# Substitutions in a minibinder against an archaeal VapC9 protein

The site on the VapC9 PIN-like domain-containing protein from a Micrarchaeota archaeon posed a mixed chemical problem: a binder had to cover nonpolar helical surface while accommodating both acidic and basic side chains. The starting design was an 87-residue helical minibinder. All structures and changes in binding were computed, not measured.

Target sequence: MKILVDTNILLALVEARVDIVALAQDVFPEAGFCVMRQTIEEIKAKRPTALMLIEGYLAKNKFSTIPGQGKADDLILQWASREGAAVATLDFALKKRLKKAGVQVISVKNNKLIL

Starting binder: SKKIKKILKKVLKILKKEIKKLEKNKKSKKSKQEYSFYKKIYYNLKKFLKKDDSDINIKFLEVLLIIVSDNKEIAKLIKKAIKEESN

Here is the predicted structure of the unmutated complex.
Amino acid sequence: MKILVDTNILLALVEARVDIVALAQDVFPEAGFCVMRQTIEEIKAKRPTALMLIEGYLAKNKFSTIPGQGKADDLILQWASREGAAVATLDFALKKRLKKAGVQVISVKNNKLIL
Amino acid sequence: SKKIKKILKKVLKILKKEIKKLEKNKKSKKSKQEYSFYKKIYYNLKKFLKKDDSDINIKFLEVLLIIVSDNKEIAKLIKKAIKEESN
């Protein structure tokens, strides 16, 4: 199983110590983790100090980086649908689009996974 | 805080030592991944500490601890730094 992690989940690591990999491993012990390159570039542009920590986190947990050009939400939807991947996000609008497309959505509330 | 930066400089020294050990034994996929990981942490932390306006707070230290928790010596130093920042 592959889990594609959105910007807002990675920022929640820094802001609220939400460790998405640790939480997800309890439910999906064999999951692989992915991030869009555009997600990394967005963090670099908006939160460069947070990127330093996030890059270490990505390396620790062996995230694959997915290339792509265009709008991040569209790329996330297209890639996750094609690969049969789940998407971890806190964005309500993206969650709605993903559910309509039949993509499994993972969210977090009170430091717990919401499926 | 100067005390927290001093502790983090000790963390950099330990990271450099781990990199040197792994450089000698970069033969397995696991060893190559550990080498890459420690190099990334070392250089990113080094760059961060060189900035005049680096903002080290409890959240930063707690996230760093999550990232490097597998190294007991480093984790101990970061936990010490968290205690100092809480004062």
């Amino acid at each position: 199983m592959k889990i594609l992690v959105d910007t807002n989940i990675l920022l929640a690591l820094v802001e609220a110590r939400v460790d998405i990999v640790a939480l997800a491993q309890d439910v999906f012990p064999e999951a692989g983790f992915c991030v869009m390159r555009q997600t990394i570039e967005e963090i670099k542009a908006k939160r460069p100090t947070a990127l330093m920590l996030i890059e270490g986190y990505l390396a620790k947990n062996k995230f694959s980086t997915i290339p792509g050009q265009g709008k991040a939400d569209d790329l996330i939807l297209q890639w996750a649908s094609r690969e049969g991947a789940a998407v971890a996000t806190l964005d309500f609008a993206l969650k709605k689009r993903l559910k309509k497309a039949g993509v499994q959505v993972i969210s977090v509330k009170n430091n717990k996974l919401i499926l | 805080s100067k005390k927290i930066k001093k502790i983090l400089k000790k963390v950099l020294k330990i990271l450099k030592k781990e990199i040197k050990k792994l450089e000698k034994n970069k033969k397995s996929k696991k060893s190559k991944q550990e080498y890459s990981f420690y190099k990334k942490i070392y250089y990113n932390l080094k760059k961060f500490l060189k900035k005049d306006d680096s903002d080290i707070n409890i959240k930063f230290l707690e996230v760093l601890l999550i990232i490097v928790s597998d190294n007991k010596e480093i984790a101990k130093l970061i936990k010490k730094a968290i205690k100092e920042e809480s004062n």

Each trial made two substitutions in the running best binder, and these were carried forward only where stated.

## Trial 1: Ile66Met and Ser69Trp

Methionine went in place of Ile66, which touched target Asp19 and Tyr57, and tryptophan in place of Ser69, which hydrogen-bonded to target Lys60. The pair was predicted to be strongly affinity-reducing. Met66 retained only target Asp19 and Trp69 found no stable partner, so lost contacts probably contributed.

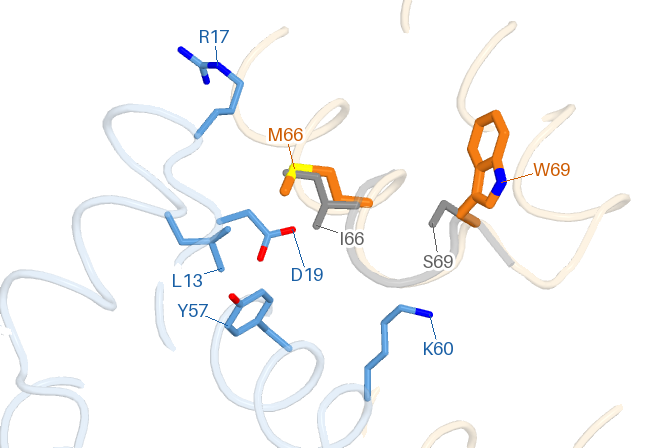
Ile66Met and Ser69Trp near target Asp19, Tyr57 and Lys60, with old side chains gray, new ones orange and target residues blue. In every panel, a dashed line is a polar contact in that particular model; some don't hold up in repeat predictions, and the text doesn't count them.

## Trial 2: Asn44Asp and Phe60Leu

Aspartate went in place of Asn44, which hydrogen-bonded to target Glu55, and leucine in place of Phe60, which covered target Met52 and Leu53. These seemed highly unfavorable to predicted binding. No reliable complex emerged. Repulsion between acids or lost aromatic packing could have been responsible.

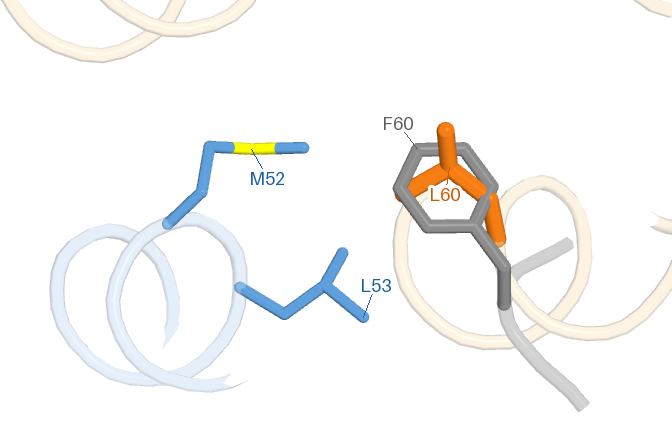
Phe60Leu, overlaid on the earlier pose, with target Met52 and Leu53.

## Trial 3: Lys40Leu and Asn44Lys

This trial put leucine in place of Lys40, which touched target Glu55 and Ala59, and lysine in place of Asn44, which met target Met52 and Glu55. The pair improved predicted binding and was kept. Lys44 formed a salt bridge with target Glu55, while Leu40 only grazed the surface. Binder Leu45 took over from Phe48 against target Met52. Charge pairing was a plausible cause, though not isolated.

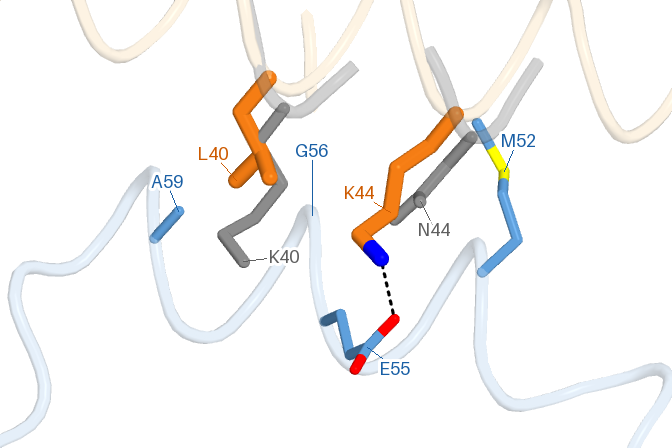
Asn44Lys and Lys40Leu with target Met52, Glu55 and Ala59.

## Trial 4: Gln33His and Ile41Met

Histidine went in place of Gln33, which hydrogen-bonded to target Lys62, and methionine in place of Ile41, which brushed target Met52 and Gly56. With both present, the binder was predicted to outbind the running best and replaced it. His33 lay against target Lys60 and Lys62, while Met41 remained marginal. Binder Leu64 reached target Leu53, and binder Ser69 lost its hydrogen bond. Broader packing may have outweighed that loss.

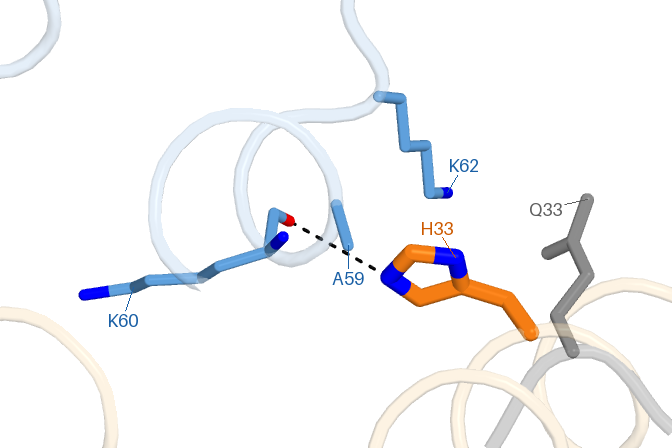
Gln33His with target Ala59, Lys60 and Lys62.

## Trial 5: Lys44Glu and Lys59Ile

The binder received glutamate in place of Lys44, the partner of target Glu55, and isoleucine in place of Lys59, which sat near the like-charged target Arg17. The prediction classed these as sharply affinity-reducing. The binder could not be placed reliably, possibly because an attractive charge pair had become repulsive.

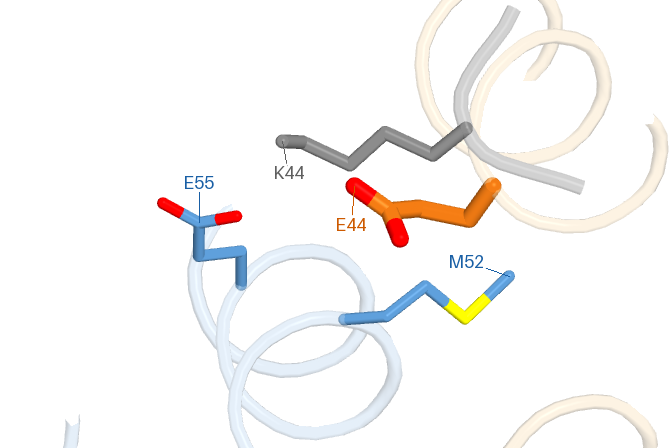
Lys44Glu, overlaid on the earlier pose, with target Met52 and Glu55.

## Trial 6: Lys44Arg and Glu62Asp

Arginine in place of Lys44 and aspartate in place of Glu62 altered the residues salt-bridged to target Glu55 and Arg17, respectively. They seemed inconsequential for predicted binding. Both bridges survived, suggesting that these charge pairs tolerated different side-chain lengths.

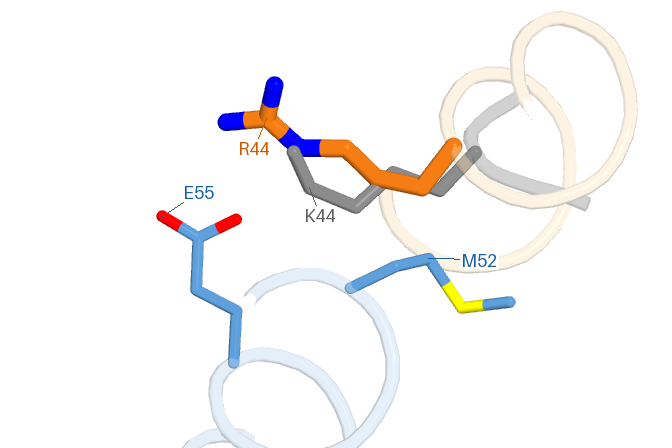
Lys44Arg with target Met52 and Glu55.

## Trial 7: Ile66Leu and Ile67Arg

Leucine went in place of Ile66, which lay against target Leu13, Arg17, Asp19 and Tyr57, and arginine in place of Ile67, which covered target Leu53, Gly56 and Tyr57. The pair greatly weakened predicted binding, leaving no dependable model. Forcing a charge onto nonpolar surface was the likelier cause.

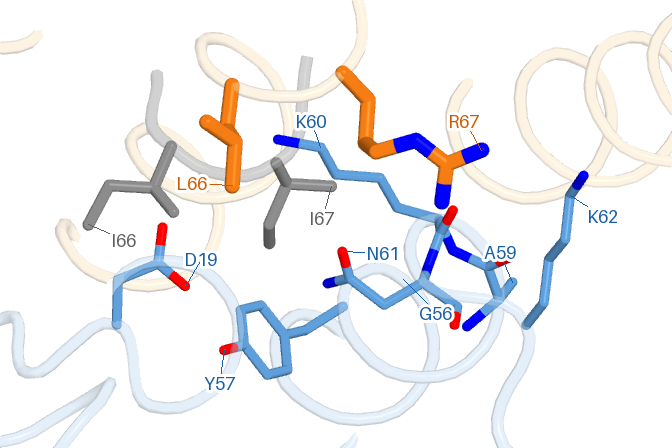
Ile66Leu and Ile67Arg, overlaid on the earlier pose, with target Asp19, Gly56 and Tyr57.

## Trial 8: Asp52Tyr and Asp55Glu

Tyrosine in place of Asp52 and glutamate in place of Asp55 changed two binder loop residues that lacked lasting target contacts. So modified, the binder was predicted to outbind the running best and was carried forward. Both new residues and binder Phe48 touched target Thr49. Drawing the loop into the interface probably helped.

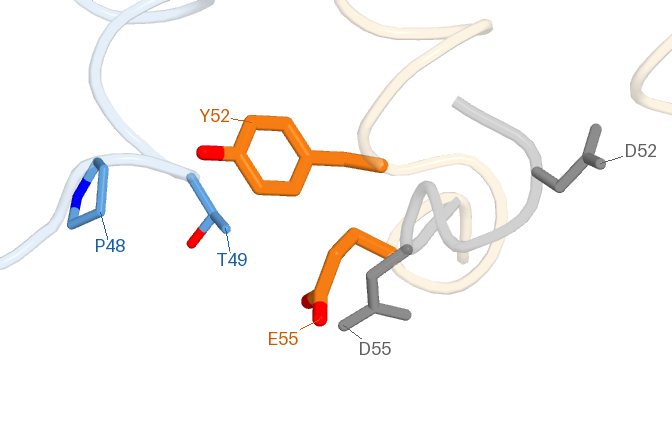
Asp52Tyr and Asp55Glu with target Pro48 and Thr49, the old binder overlaid on the new pose.

## Trial 9: Phe37Leu and Val63Leu

Leucine went in place of both Phe37, which rested on target Ala59 and Lys60, and Val63, which met target Leu13, Val14, Arg17 and Leu53. The computed effect was strongly affinity-reducing. Leu37 kept both partners, but binder Leu63 and Ile66 lost target Arg17, and binder Leu64 lost target Leu53. A poorer fit at 63 or the missing ring at 37 may have mattered.

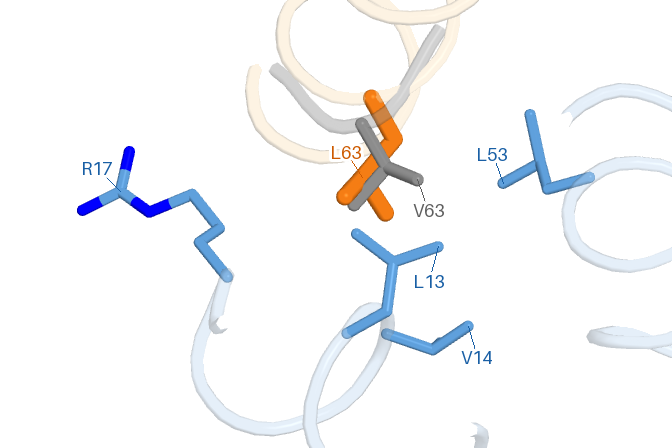
Val63Leu with target Leu13, Val14, Arg17 and Leu53.

## Trial 10: Lys44Arg and Glu62Asp

Arginine in place of Lys44 and aspartate in place of Glu62, the partners of target Glu55 and Arg17, recurred in the newer running best. Again they seemed immaterial to predicted binding. Binder Ile66 lost target Arg17, but both salt bridges persisted, presumably preserving the fit.

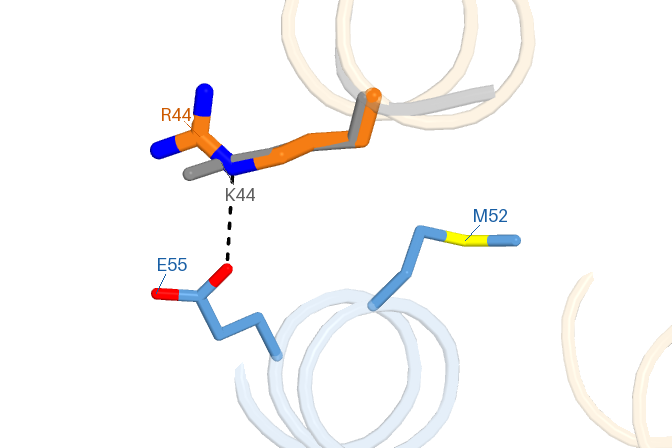
Lys44Arg beside target Met52 and Glu55.

## Trial 11: Val63Ile and Ile66Thr

Isoleucine in place of Val63 and threonine in place of Ile66 changed two residues whose contacts included target Leu13 and Arg17. The pair weakened predicted binding. Ile63 kept valine's partners, whereas Thr66 retained only a backbone hydrogen bond with target Lys60, pointing to lost side-chain contact at 66.

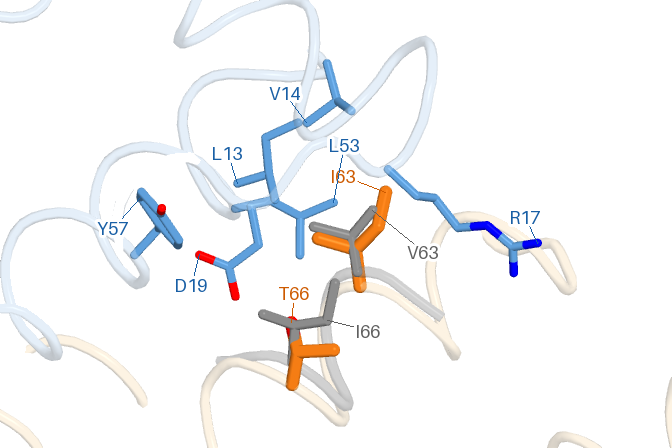
Val63Ile and Ile66Thr with target Leu13, Arg17 and Tyr57.

## Trial 12: Val63Leu and Ile66Thr

Over the same patch, leucine went in place of Val63 and threonine in place of Ile66. With these, the binder was predicted to underperform the running best. Thr66 again lost its packing, and Leu63 missed target Arg17. The shared threonine was a reasonable suspect, although never tested alone.

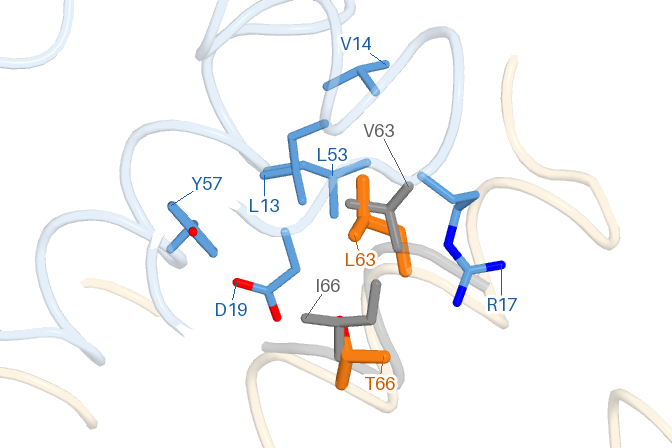
Val63Leu and Ile66Thr with target Leu13, Arg17 and Tyr57.

## Trial 13: Leu45Ala and Ile66Leu

Alanine went in place of Leu45, which touched target Met52, and leucine in place of Ile66, which spanned target Leu13, Arg17, Asp19 and Tyr57. The prediction was roughly affinity-neutral. Ala45 only brushed its partner, while Leu66 kept target Arg17 and the backbone hydrogen bond. Some packing at both positions was apparently dispensable.

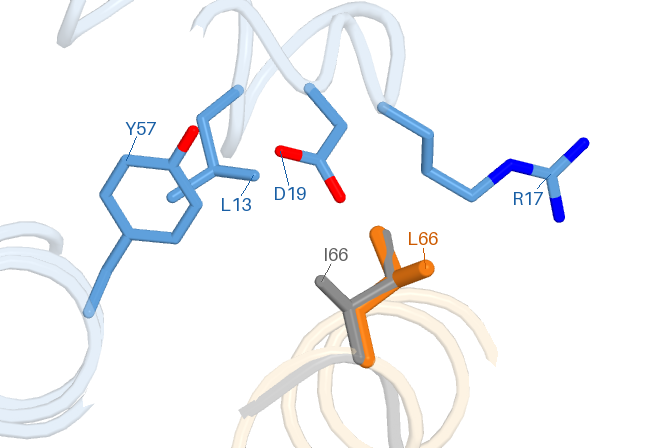
Ile66Leu with target Leu13, Arg17, Asp19 and Tyr57.

## Trial 14: Lys44Leu and Ile67Leu

Leucine went in place of both Lys44, salt-bridged to target Glu55, and Ile67, seated on target Leu53, Gly56 and Tyr57. This seemed to matter little for predicted binding. Leu44 touched target Met52 and Leu53, and Leu67 kept only target Tyr57. New contacts, including a salt bridge from binder Lys59 to target Glu15, may have offset the losses.

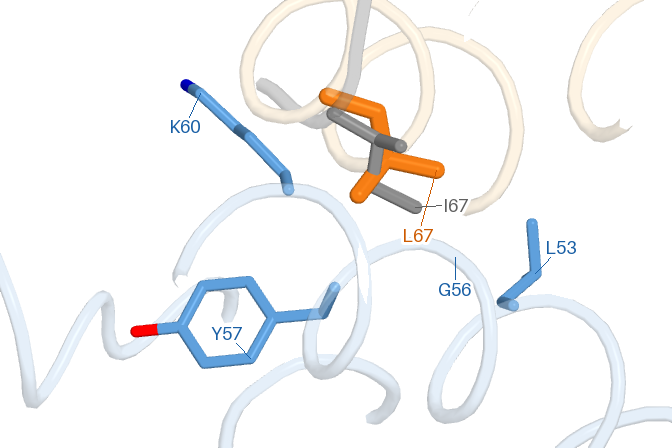
Ile67Leu with target Leu53, Gly56 and Tyr57.

## Trial 15: Tyr43Asp and Glu62Gln

The binder took aspartate in place of Tyr43, which had no stable target contact, and glutamine in place of Glu62, the partner of target Arg17. These had essentially no effect on predicted binding. Asp43 stayed unengaged, and Gln62 hydrogen-bonded to the arginine, apparently an adequate exchange for the salt bridge.

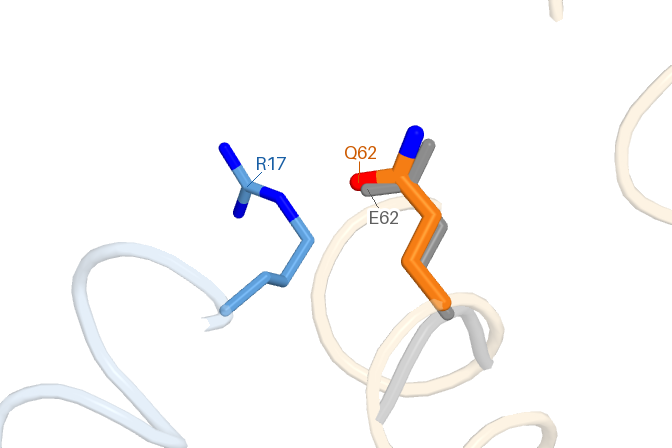
Glu62Gln with target Arg17.

## Trial 16: Phe37Tyr and Glu62Phe

Tyrosine went in place of Phe37, which touched target Ala59 and Lys60, and phenylalanine in place of Glu62, paired with target Arg17. With both present, the binder was predicted to fall far below the running best. Each kept its neighbors, although the salt bridge vanished. Glutamine had shed that bridge harmlessly, so the contacts did not explain the drop.

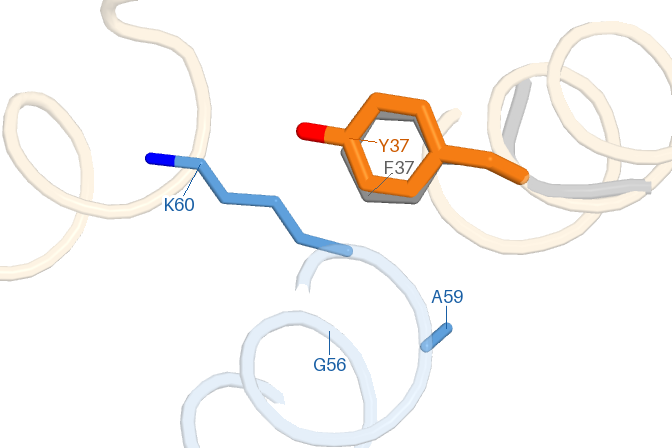
Phe37Tyr with target Gly56, Ala59 and Lys60.

## Trial 17: Phe60Leu and Ile67Phe

Leucine in place of Phe60 and phenylalanine in place of Ile67 changed two residues resting on target Leu53. The computed effect was severely affinity-reducing, with no trustworthy binding geometry. Removing bulk at one position and adding it at the other may have spoiled the nonpolar fit.

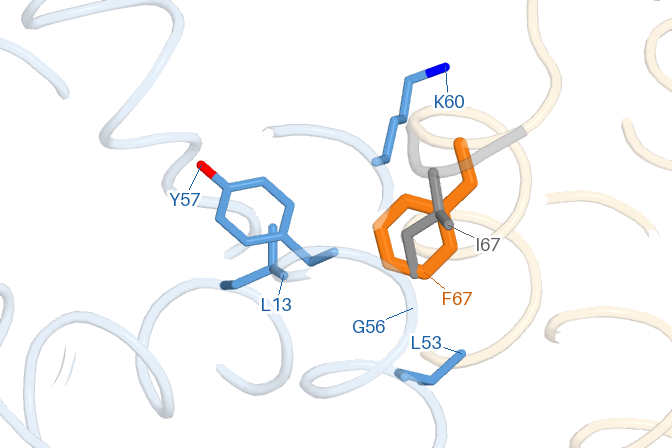
Ile67Phe, overlaid on the earlier pose, with target Leu53, Gly56 and Tyr57.

## Trial 18: Leu40His and Glu62Met

Histidine went in place of Leu40, which skimmed target Glu55, Gly56 and Ala59, and methionine in place of Glu62, bridged to target Arg17. The pair seemed inconsequential for predicted binding. His40 settled against target Glu55 and Ala59, and Met62 lay along the arginine, again suggesting that charge at 62 was optional.

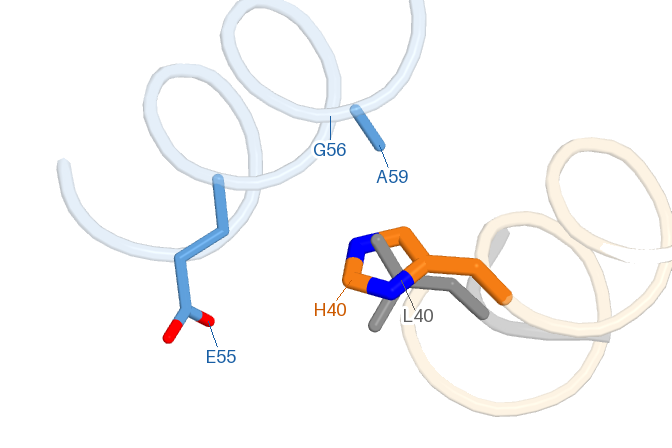
Leu40His with target Glu55, Gly56 and Ala59.

## Trial 19: Leu40Gln and Ile66Asp

Glutamine went in place of the lightly engaged Leu40, and aspartate in place of Ile66, which contacted target Leu13, Arg17, Asp19 and Tyr57. They left predicted binding about unchanged. Gln40 grazed target Ala59, while Asp66 kept the backbone hydrogen bond and formed a salt bridge with target Arg17, perhaps compensating for lost packing.

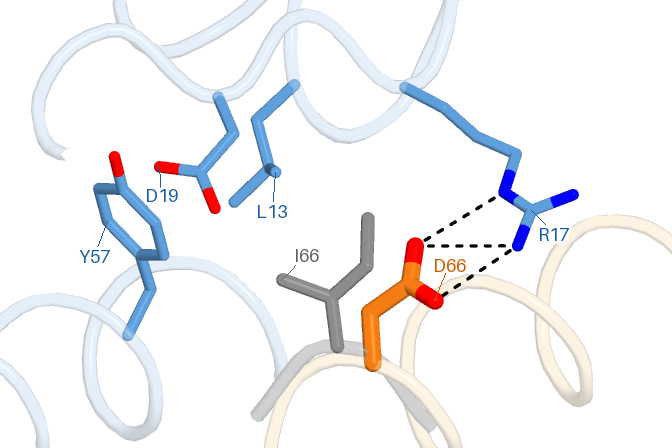
Ile66Asp with target Leu13, Arg17, Asp19 and Tyr57.

## The final design and what the predictions favored

The best design came from trial 8 and was predicted to bind far better than the start. It carried the substituted residues His33, Leu40, Met41, Lys44, Tyr52 and Glu55.

Final binder: SKKIKKILKKVLKILKKEIKKLEKNKKSKKSKHEYSFYKLMYYKLKKFLKKYDSEINIKFLEVLLIIVSDNKEIAKLIKKAIKEESN

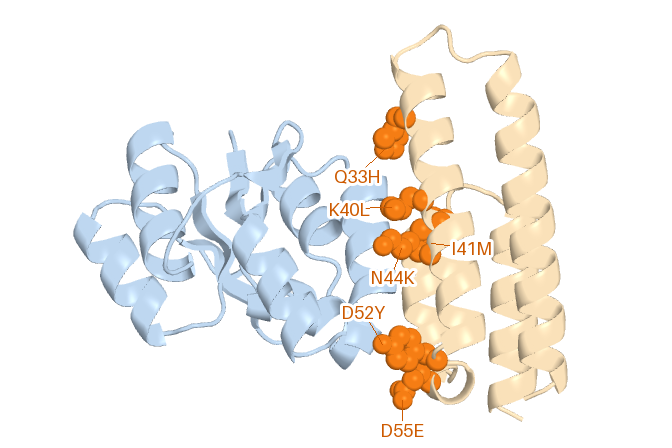
The final complex, with the target pale blue, the binder pale orange and side chains differing from the start as orange spheres.

Because substitutions came in pairs, preferences at single positions remained inferences. The predictions favored a nonpolar center of binder Phe60, Val63 and Ile67 around target Leu53, flanked by binder Phe37 on target Ala59 and Lys60. Gains accompanied additions at the rim: binder Lys44 opposite target Glu55, binder His33 near target Lys62, and binder Tyr52 and Glu55 on target Thr49.

In the pairs tested, binder position 44 also accepted arginine or leucine, 67 accepted leucine, and 62 accepted aspartate, glutamine or methionine. Position 66 accepted leucine or aspartate, both of which still reached target Arg17. The predictions disfavored designs with an acid at 44, leucine at 60, leucine or tyrosine at 37, larger residues at 63, arginine or phenylalanine at 67, threonine or methionine at 66, phenylalanine at 62, or tryptophan at 69.